How does a binder grip a helical surface where exposed hydrophobic side chains lie among acidic ones? It has to cover the greasy parts without stripping water from charged groups and leaving them with no partner. That is the problem posed by this site on a bacterial Smr domain-containing protein, and the binder here is a nanobody. All structures and changes in binding described here are predictions, with nothing measured.

Target sequence: MRRNEHQSKRIKVQDEIRLRQLTVDEALFRLEQYLHDAFMAGLIQVIVIHGKGTGTLRRAIQKVLAEHPLVKSFRLGEYGEGGAGVTIVQLADK

Starting nanobody: QVQLVETGGGLVQPGGSLRLSCTASGFTISRYMMTWYRQAPGKQRELVAVIGAVTGLTNYTDSVRGRFTISRDNTKNMVYLQMNSLKPEDTAVYYCNVPGGDSWGQGTQVTVSS

Predicted complex (target, then binder):
């Protein structure tokens, strides 16, 4: 039987976040919260799913990632990773 | 090693203002989101305000939105909470921290009495 996360066990931080159907400011705030939580949880690589769209959200996200002290590097997804709708992020060392 | 020292609390009449300061030592705040929490007697500690490390974007609990402003000064390793239009319901001990942080300061008492 699969364990359900609402059965009083601590929930681990997932290694991906979806940032679609949000205003840019909402997405950027959630992005920073997620990067913080992921770093504190010891994750090394995370996936940010923003979609292709007009590119506005993608560019805003990547601008934050480029400046963020918890981000070591990032790149767009490749074949099998989600392509241009996804950004792969390496988190800084602790 | 990690220390958080909150100052600036006090007794104030309703409608008054206070500015809280938080000095961090043992780590640099520049990497982290920073938060203010408060704890009123008989209640659990609650989040008051959050500020991002890079974006400067903020969020507030509904009861203080429009009245309180969180800010930070990374060069001084300090976080601030400007509290305006204070109400008796804001009476609490105020603490700063990093989300998920285990090191707490003693806090600073804010008392708003009619």
């Amino acid at each position: 039987m699969r364990r359900n996360e609402h059965q009083s066990k601590r929930i681990k931080v997932q290694d991906e976040i979806r940032l679609r159907q949000l205003t840019v400011d909402e997405a950027l705030f959630r992005l920073e919260q997620y990067l913080h939580d992921a770093f504190m949880a010891g994750l090394i690589q995370v996936i940010v799913i923003h979609g292709k769209g007009t590119g506005t959200l993608r560019r805003a996200i990547q601008k934050v990632l480029a400046e963020h002290p918890l981000v070591k590097s990032f790149r767009l997804g490749e074949y099998g990773e989600g392509g241009a709708g996804v950004t792969i992020v390496q988190l800084a060392d602790k | 090693q990690v220390q958080l020292v909150e100052t600036g609390g006090g007794l104030v009449q309703p409608g008054g203002s206070l500015r809280l300061s938080c000095t961090a030592s043992g780590f640099t705040i520049s990497r982290y989101m920073m938060t203010w929490y408060r704890q009123a007697p008989g209640k659990q500690r609650e989040l008051v305000a959050v500020i991002g490390a890079v974006t400067g974007l903020t969020n507030y609990t509904d009861s203080v939105r429009g009245r309180f402003t969180i800010s930070r000064d990374n060069t001084k390793n300090m976080v601030y909470l400007q509290m305006n239009s204070l109400k008796p319901e804001d009476t609490a001990v105020y603490y700063c921290n990093v989300p998920g942080g285990d090191s707490w300061g003693q806090g600073t008492q804010v008392t708003v009495s009619s």

Residues are numbered sequentially along each chain, not by an antibody scheme. Every swap is in the nanobody, and each mutant is built from and compared with the running best, initially the starting design.

Problem. G56, in CDR2, only grazes the target's E32. Should G56K be avoided?

Solution. Not necessarily; predicted binding is about the same. The lysine also just brushes E32 and forms no salt bridge, so its charge seems to go unused. The swap is not carried forward.

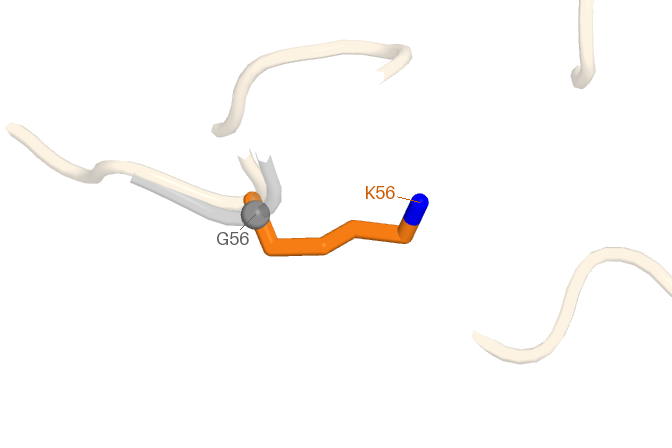
G56K, with no target residue near enough to draw; close-ups show the old side chain in gray, the new one in orange and target residues in blue. Each close-up shows one of several predicted models, with close polar atoms joined by dashes; the discussion ignores those that don't recur across predictions.

Problem. L57 in CDR2 rests against target D25, L28 and F29, while P99 in CDR3 meets target H36 through packing and a backbone hydrogen bond. Keep, cut or indifferent on L57I with P99E?

Solution. Cut; predicted binding is far worse. The mutant has no reliable docked structure. Two contact points change at once, so neither swap can be singled out.

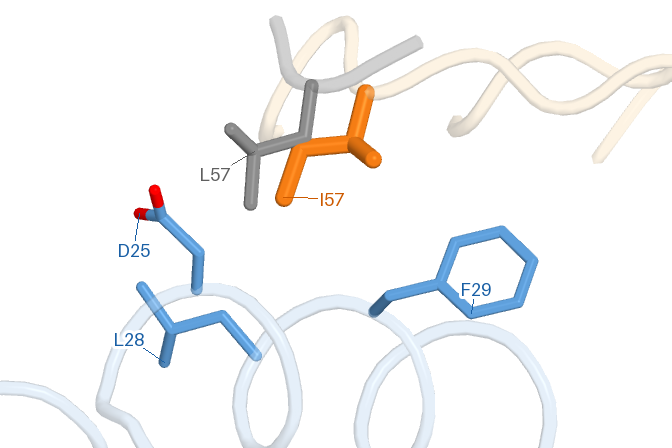
L57I beside target D25, L28 and F29.

Problem. N59, in CDR2, lies against the target's F29. What is the expected affinity change for N59W?

Solution. A large predicted decrease. Tryptophan still touches F29 but gains no other partner. The contacts do not explain the loss, though a bulky, mostly nonpolar ring may suit this spot poorly.

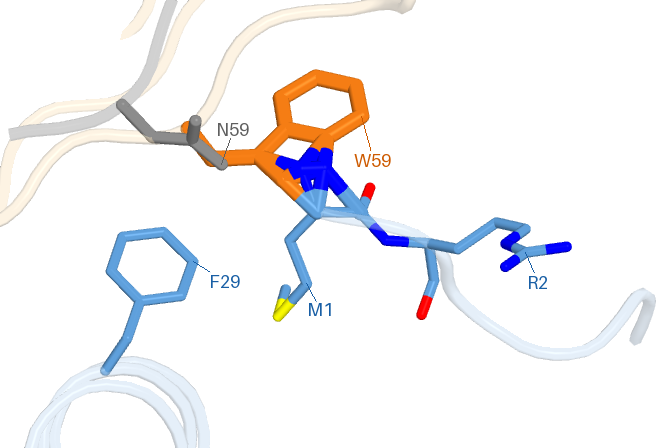
N59W with target M1, R2 and F29.

Problem. The nanobody's L57 spans target D25, L28 and F29. Should L57I on its own be avoided?

Solution. Yes, predicted binding drops. Isoleucine holds L28 and F29 but loses D25. It branches nearer the backbone than leucine does, which probably fits this patch less well.

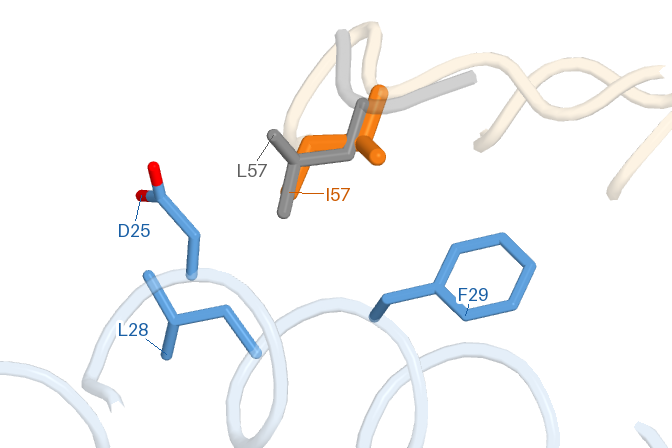
L57I alone, with target D25, L28 and F29.

Problem. G52, in CDR2, makes only faint contact with target E32. What is your call on G52I: keep, cut or indifferent?

Solution. Cut; predicted binding worsens sharply. No dependable binding arrangement emerges. Isoleucine may simply be too large for the space beside this glycine.

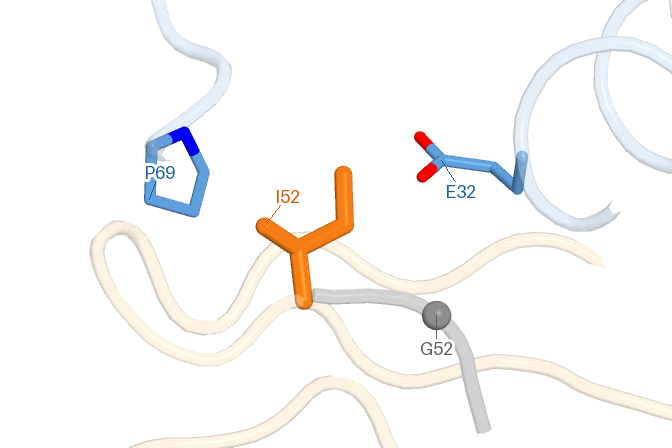
G52I with target E32 and P69.

Problem. R31, in CDR1, leans on P69 and L70 in a target loop. How is affinity expected to change with R31K?

Solution. No predicted change to speak of. Lysine retains P69 and lets go of L70, apparently at little cost. The running best keeps its arginine.

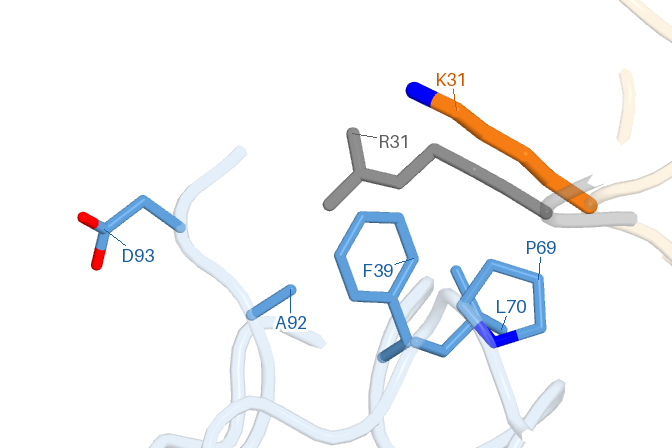
R31K with target F39, P69, L70, A92 and D93.

Problem. M33, in CDR1, lies across target F29, E32, Q33 and H36. Should M33L be avoided?

Solution. Not necessarily; it is predicted to be neutral. Leucine gives up F29 and E32, stays against Q33 and H36, and adds a backbone hydrogen bond to H36. The gain and losses may offset each other, and methionine stays.

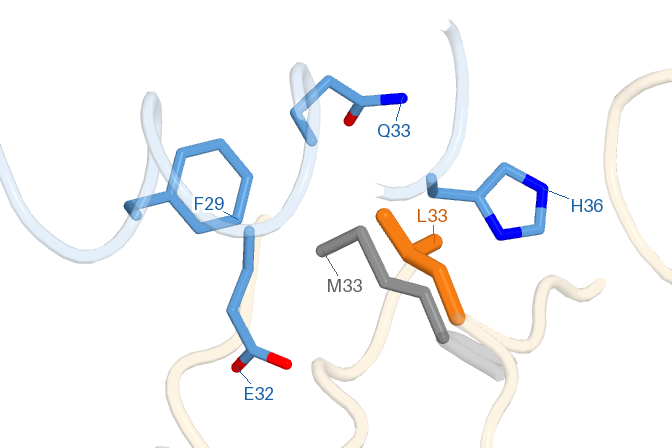
M33L with target F29, E32, Q33 and H36.

Problem. The nanobody's N59 has target F29 as its packing partner. Is N59L a keep, a cut or a matter of indifference?

Solution. A cut; predicted binding is much worse. Leucine still reaches F29, but the nanobody shifts on the target. Together with the tryptophan result, this suggests that hydrophobic contact with F29 is not enough and that the position prefers a polar end.

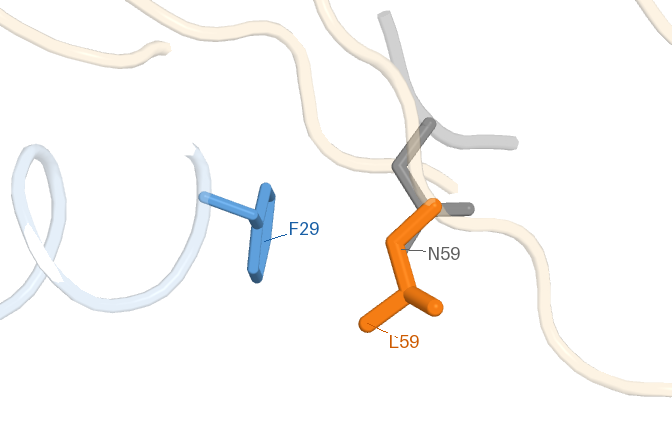
N59L beside target F29.

Problem. The nanobody's R31 touches target P69 and L70. What affinity change is expected for R31F?

Solution. A predicted decrease. Phenylalanine contacts only P69. Lysine also lost L70 without penalty, so that loss is not a sufficient explanation; the rigid ring may be harder to accommodate.

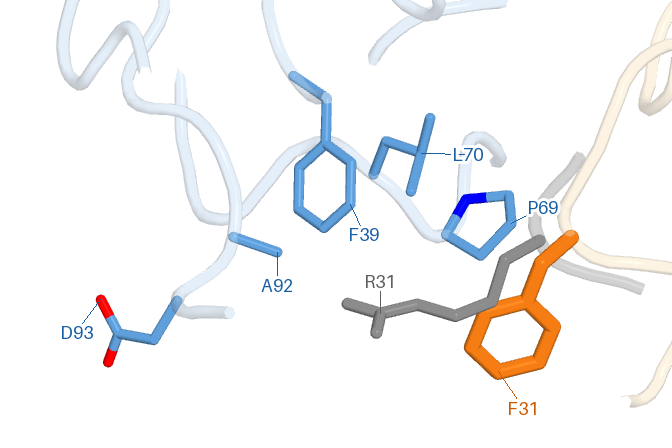
R31F with target F39, P69, L70, A92 and D93.

Problem. Y32 in CDR1 sits against target H36, and L57 covers target D25, L28 and F29. Should Y32A with L57M be avoided?

Solution. Yes, predicted binding falls steeply. The mutant does not settle convincingly on the target. Removing an aromatic ring and making residue 57 more flexible could each loosen the fit, and their effects cannot be separated.

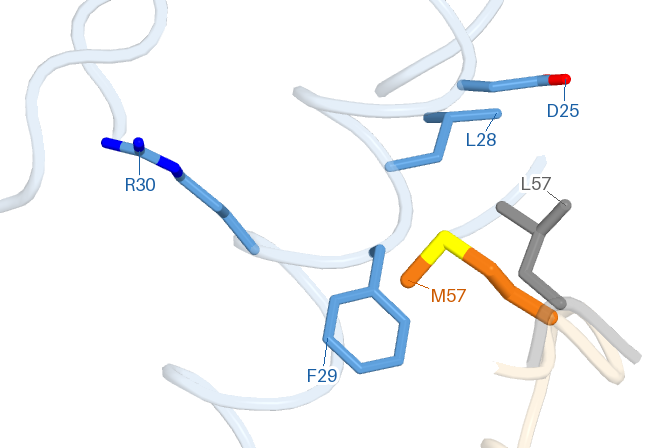
L57M, with the mutant laid onto the earlier design's pose, beside target D25, L28, F29 and R30.

Problem. T58, in CDR2, just skims the target's F29. Keep, cut or indifferent on T58R?

Solution. Cut; predicted binding worsens. Arginine finds no lasting contact with the target. It may point away from the interface, although the contacts leave the size of the loss unexplained.

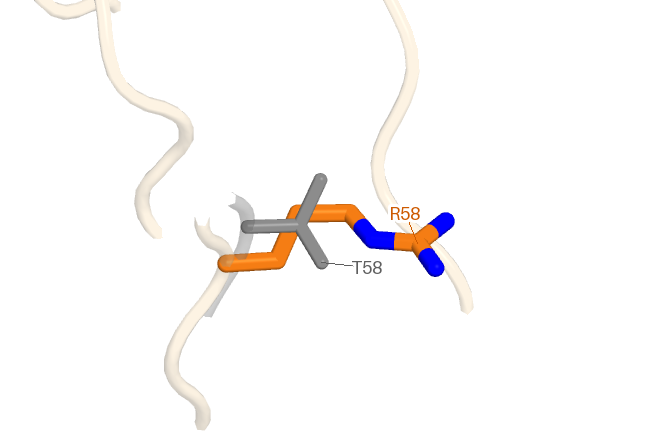
T58R, with no target residue close enough to be drawn.

Problem. S30 in CDR1 lightly brushes target P69, and L57 lies on target D25, L28 and F29. What is the expected affinity change for S30D with L57V?

Solution. A large predicted decrease. Aspartate remains at the fringe of P69, valine holds only F29, and the nanobody's M33 loses its own contact with F29. The shrunken patch echoes L57I and makes valine the likelier cause, but S30D may contribute.

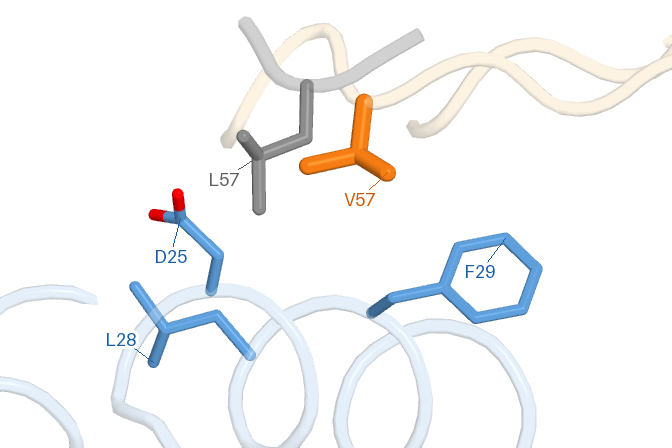
L57V with target D25, L28 and F29.

Problem. The nanobody's N59 rests on target F29. Should N59R be avoided?

Solution. No, it boosts predicted binding. Arginine preserves the F29 contact and forms salt bridges with target D25 and E26. Its long stem can lie along the ring while its positive tip pairs with the acids, a likely advantage over tryptophan and leucine. This mutant becomes the running best.

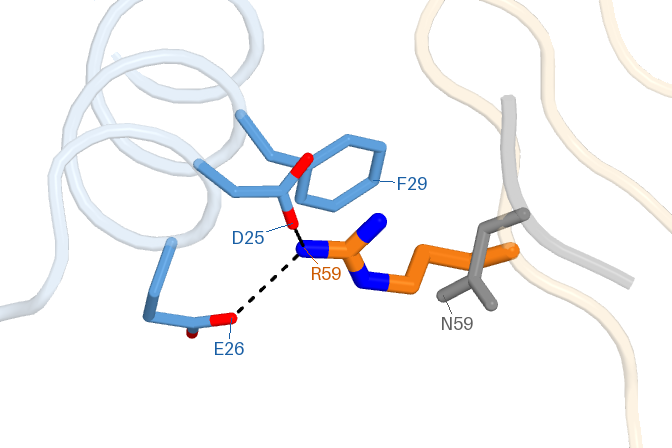
N59R with target D25, E26 and F29.

Problem. P99, in CDR3, presses against target H36 and makes a backbone hydrogen bond with it. What is your call on P99Y: keep, cut or indifferent?

Solution. Cut; predicted binding declines. Tyrosine retains both H36 interactions and adds packing and a hydrogen bond with target Q33, but the nanobody's M33 loses its packing on H36. The ring may crowd that neighbor, or the loop may miss proline's stiffness.

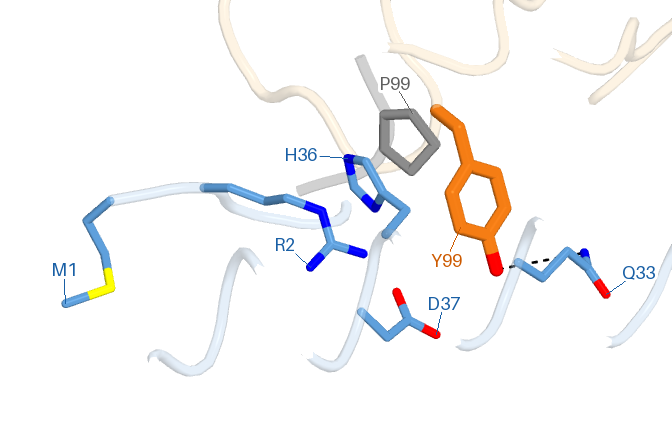
P99Y with target M1, R2, Q33, H36 and D37.

Problem. The nanobody's R31 still lies against target P69 and L70. How is affinity expected to change with R31P?

Solution. A predicted increase. Proline holds both loop residues, and the nanobody's M33 gains a backbone hydrogen bond to target H36. By restricting the backbone, proline may steady CDR1 in a shape that fits. The running best now carries R31P and N59R.

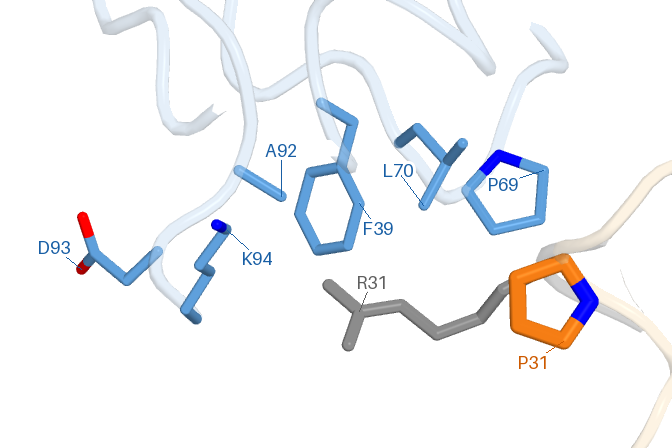
R31P with target F39, P69, L70, A92, D93 and K94.

Problem. Y32 in CDR1 now contacts target H36 and F39. T55 in CDR2 touches target E32 and V64 and hydrogen-bonds to E32 through both backbone and side chain. Should Y32R with T55N be avoided?

Solution. Yes, predicted binding drops heavily. No trustworthy complex results. Losing the aromatic packing or disturbing the bonds to E32 could be responsible, and neither swap is tested alone.

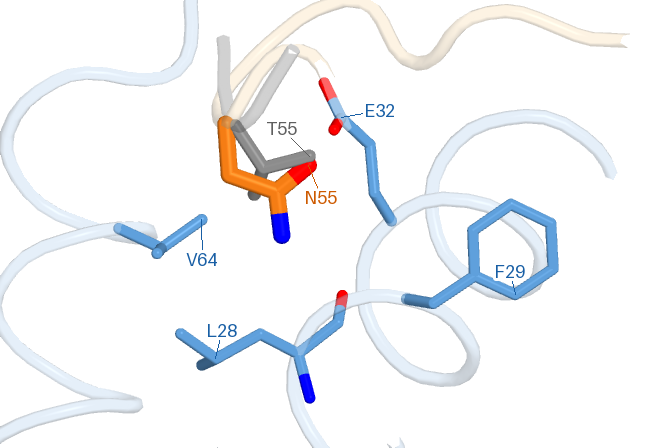
T55N, with the mutant laid onto the earlier design's pose, beside target L28, F29, E32 and V64.

Problem. The CDR2 glycines G52 and G56 each make only glancing contact with target E32. Keep, cut or indifferent on G52V with G56K?

Solution. Keep; predicted binding improves, and this mutant becomes the running best. Valine packs against target F29 and E32, while lysine still only grazes E32. Nearby, the nanobody's V54 gains packing with target E32 and V64, T55 trades packing on E32 for target L28, and M33 releases F29 and E32.

Valine plausibly fills a gap too small for the longer isoleucine. G56K was neutral in the starting design, which also points to valine, but G52V is never tested alone, so the credit remains an inference.

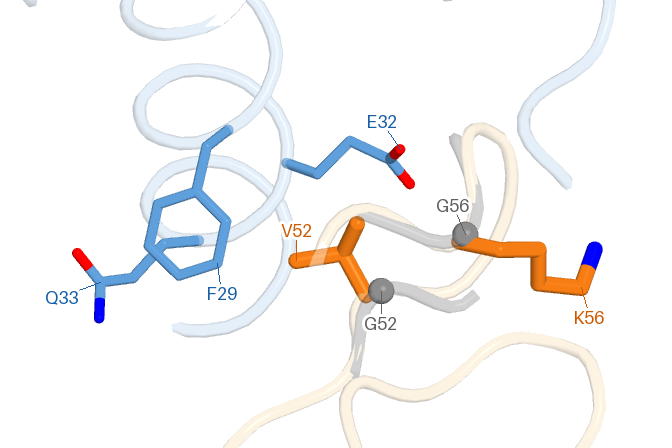
G52V and G56K with target F29, E32 and Q33.

The best design overall carries R31P, G52V, G56K and N59R. Its predicted binding is far better than that of the start, and its interface is modelled with confidence.

Final nanobody: QVQLVETGGGLVQPGGSLRLSCTASGFTISPYMMTWYRQAPGKQRELVAVIVAVTKLTRYTDSVRGRFTISRDNTKNMVYLQMNSLKPEDTAVYYCNVPGGDSWGQGTQVTVSS

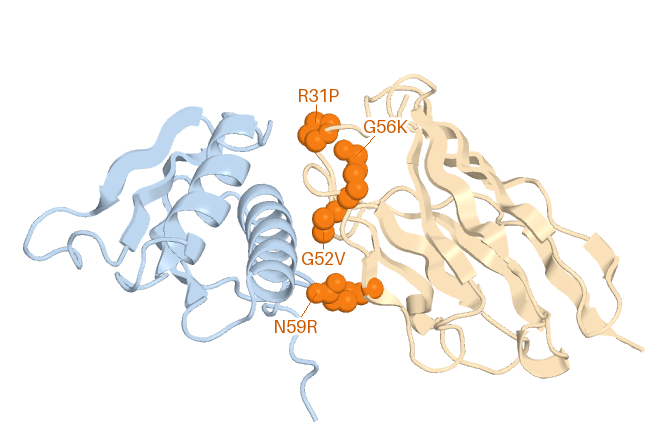
The whole final complex, with the target in pale blue, the nanobody in pale orange and the side chains that differ from the start as orange spheres.

The predictions favor a CDR2 that surrounds the target's F29 with closely fitted hydrophobic side chains: V50, a compact valine at 52, and leucine at 57, which also reaches target D25 and L28. Arginine at 59 joins this packing and pairs with the target's acidic D25 and E26. Target E32 is met by backbone hydrogen bonds with nanobody A53, V54 and T55, and by the T55 hydroxyl.

On the other side, the predictions favor proline at 31 against target P69 and L70, and methionine or leucine at 33 and proline at 99 against target H36. The tyrosine at 32 covers target H36, F39 and M40 and seems worth keeping, though it is only changed in double mutants.

They disfavor tryptophan or leucine at 59, isoleucine at 52, branching near the backbone at 57, and aromatic rings at 31 or 99. Added positive charge is predicted to pay where it reaches an acidic partner, as at 59, while on its own it does nothing evident at 56 and hurts at 58.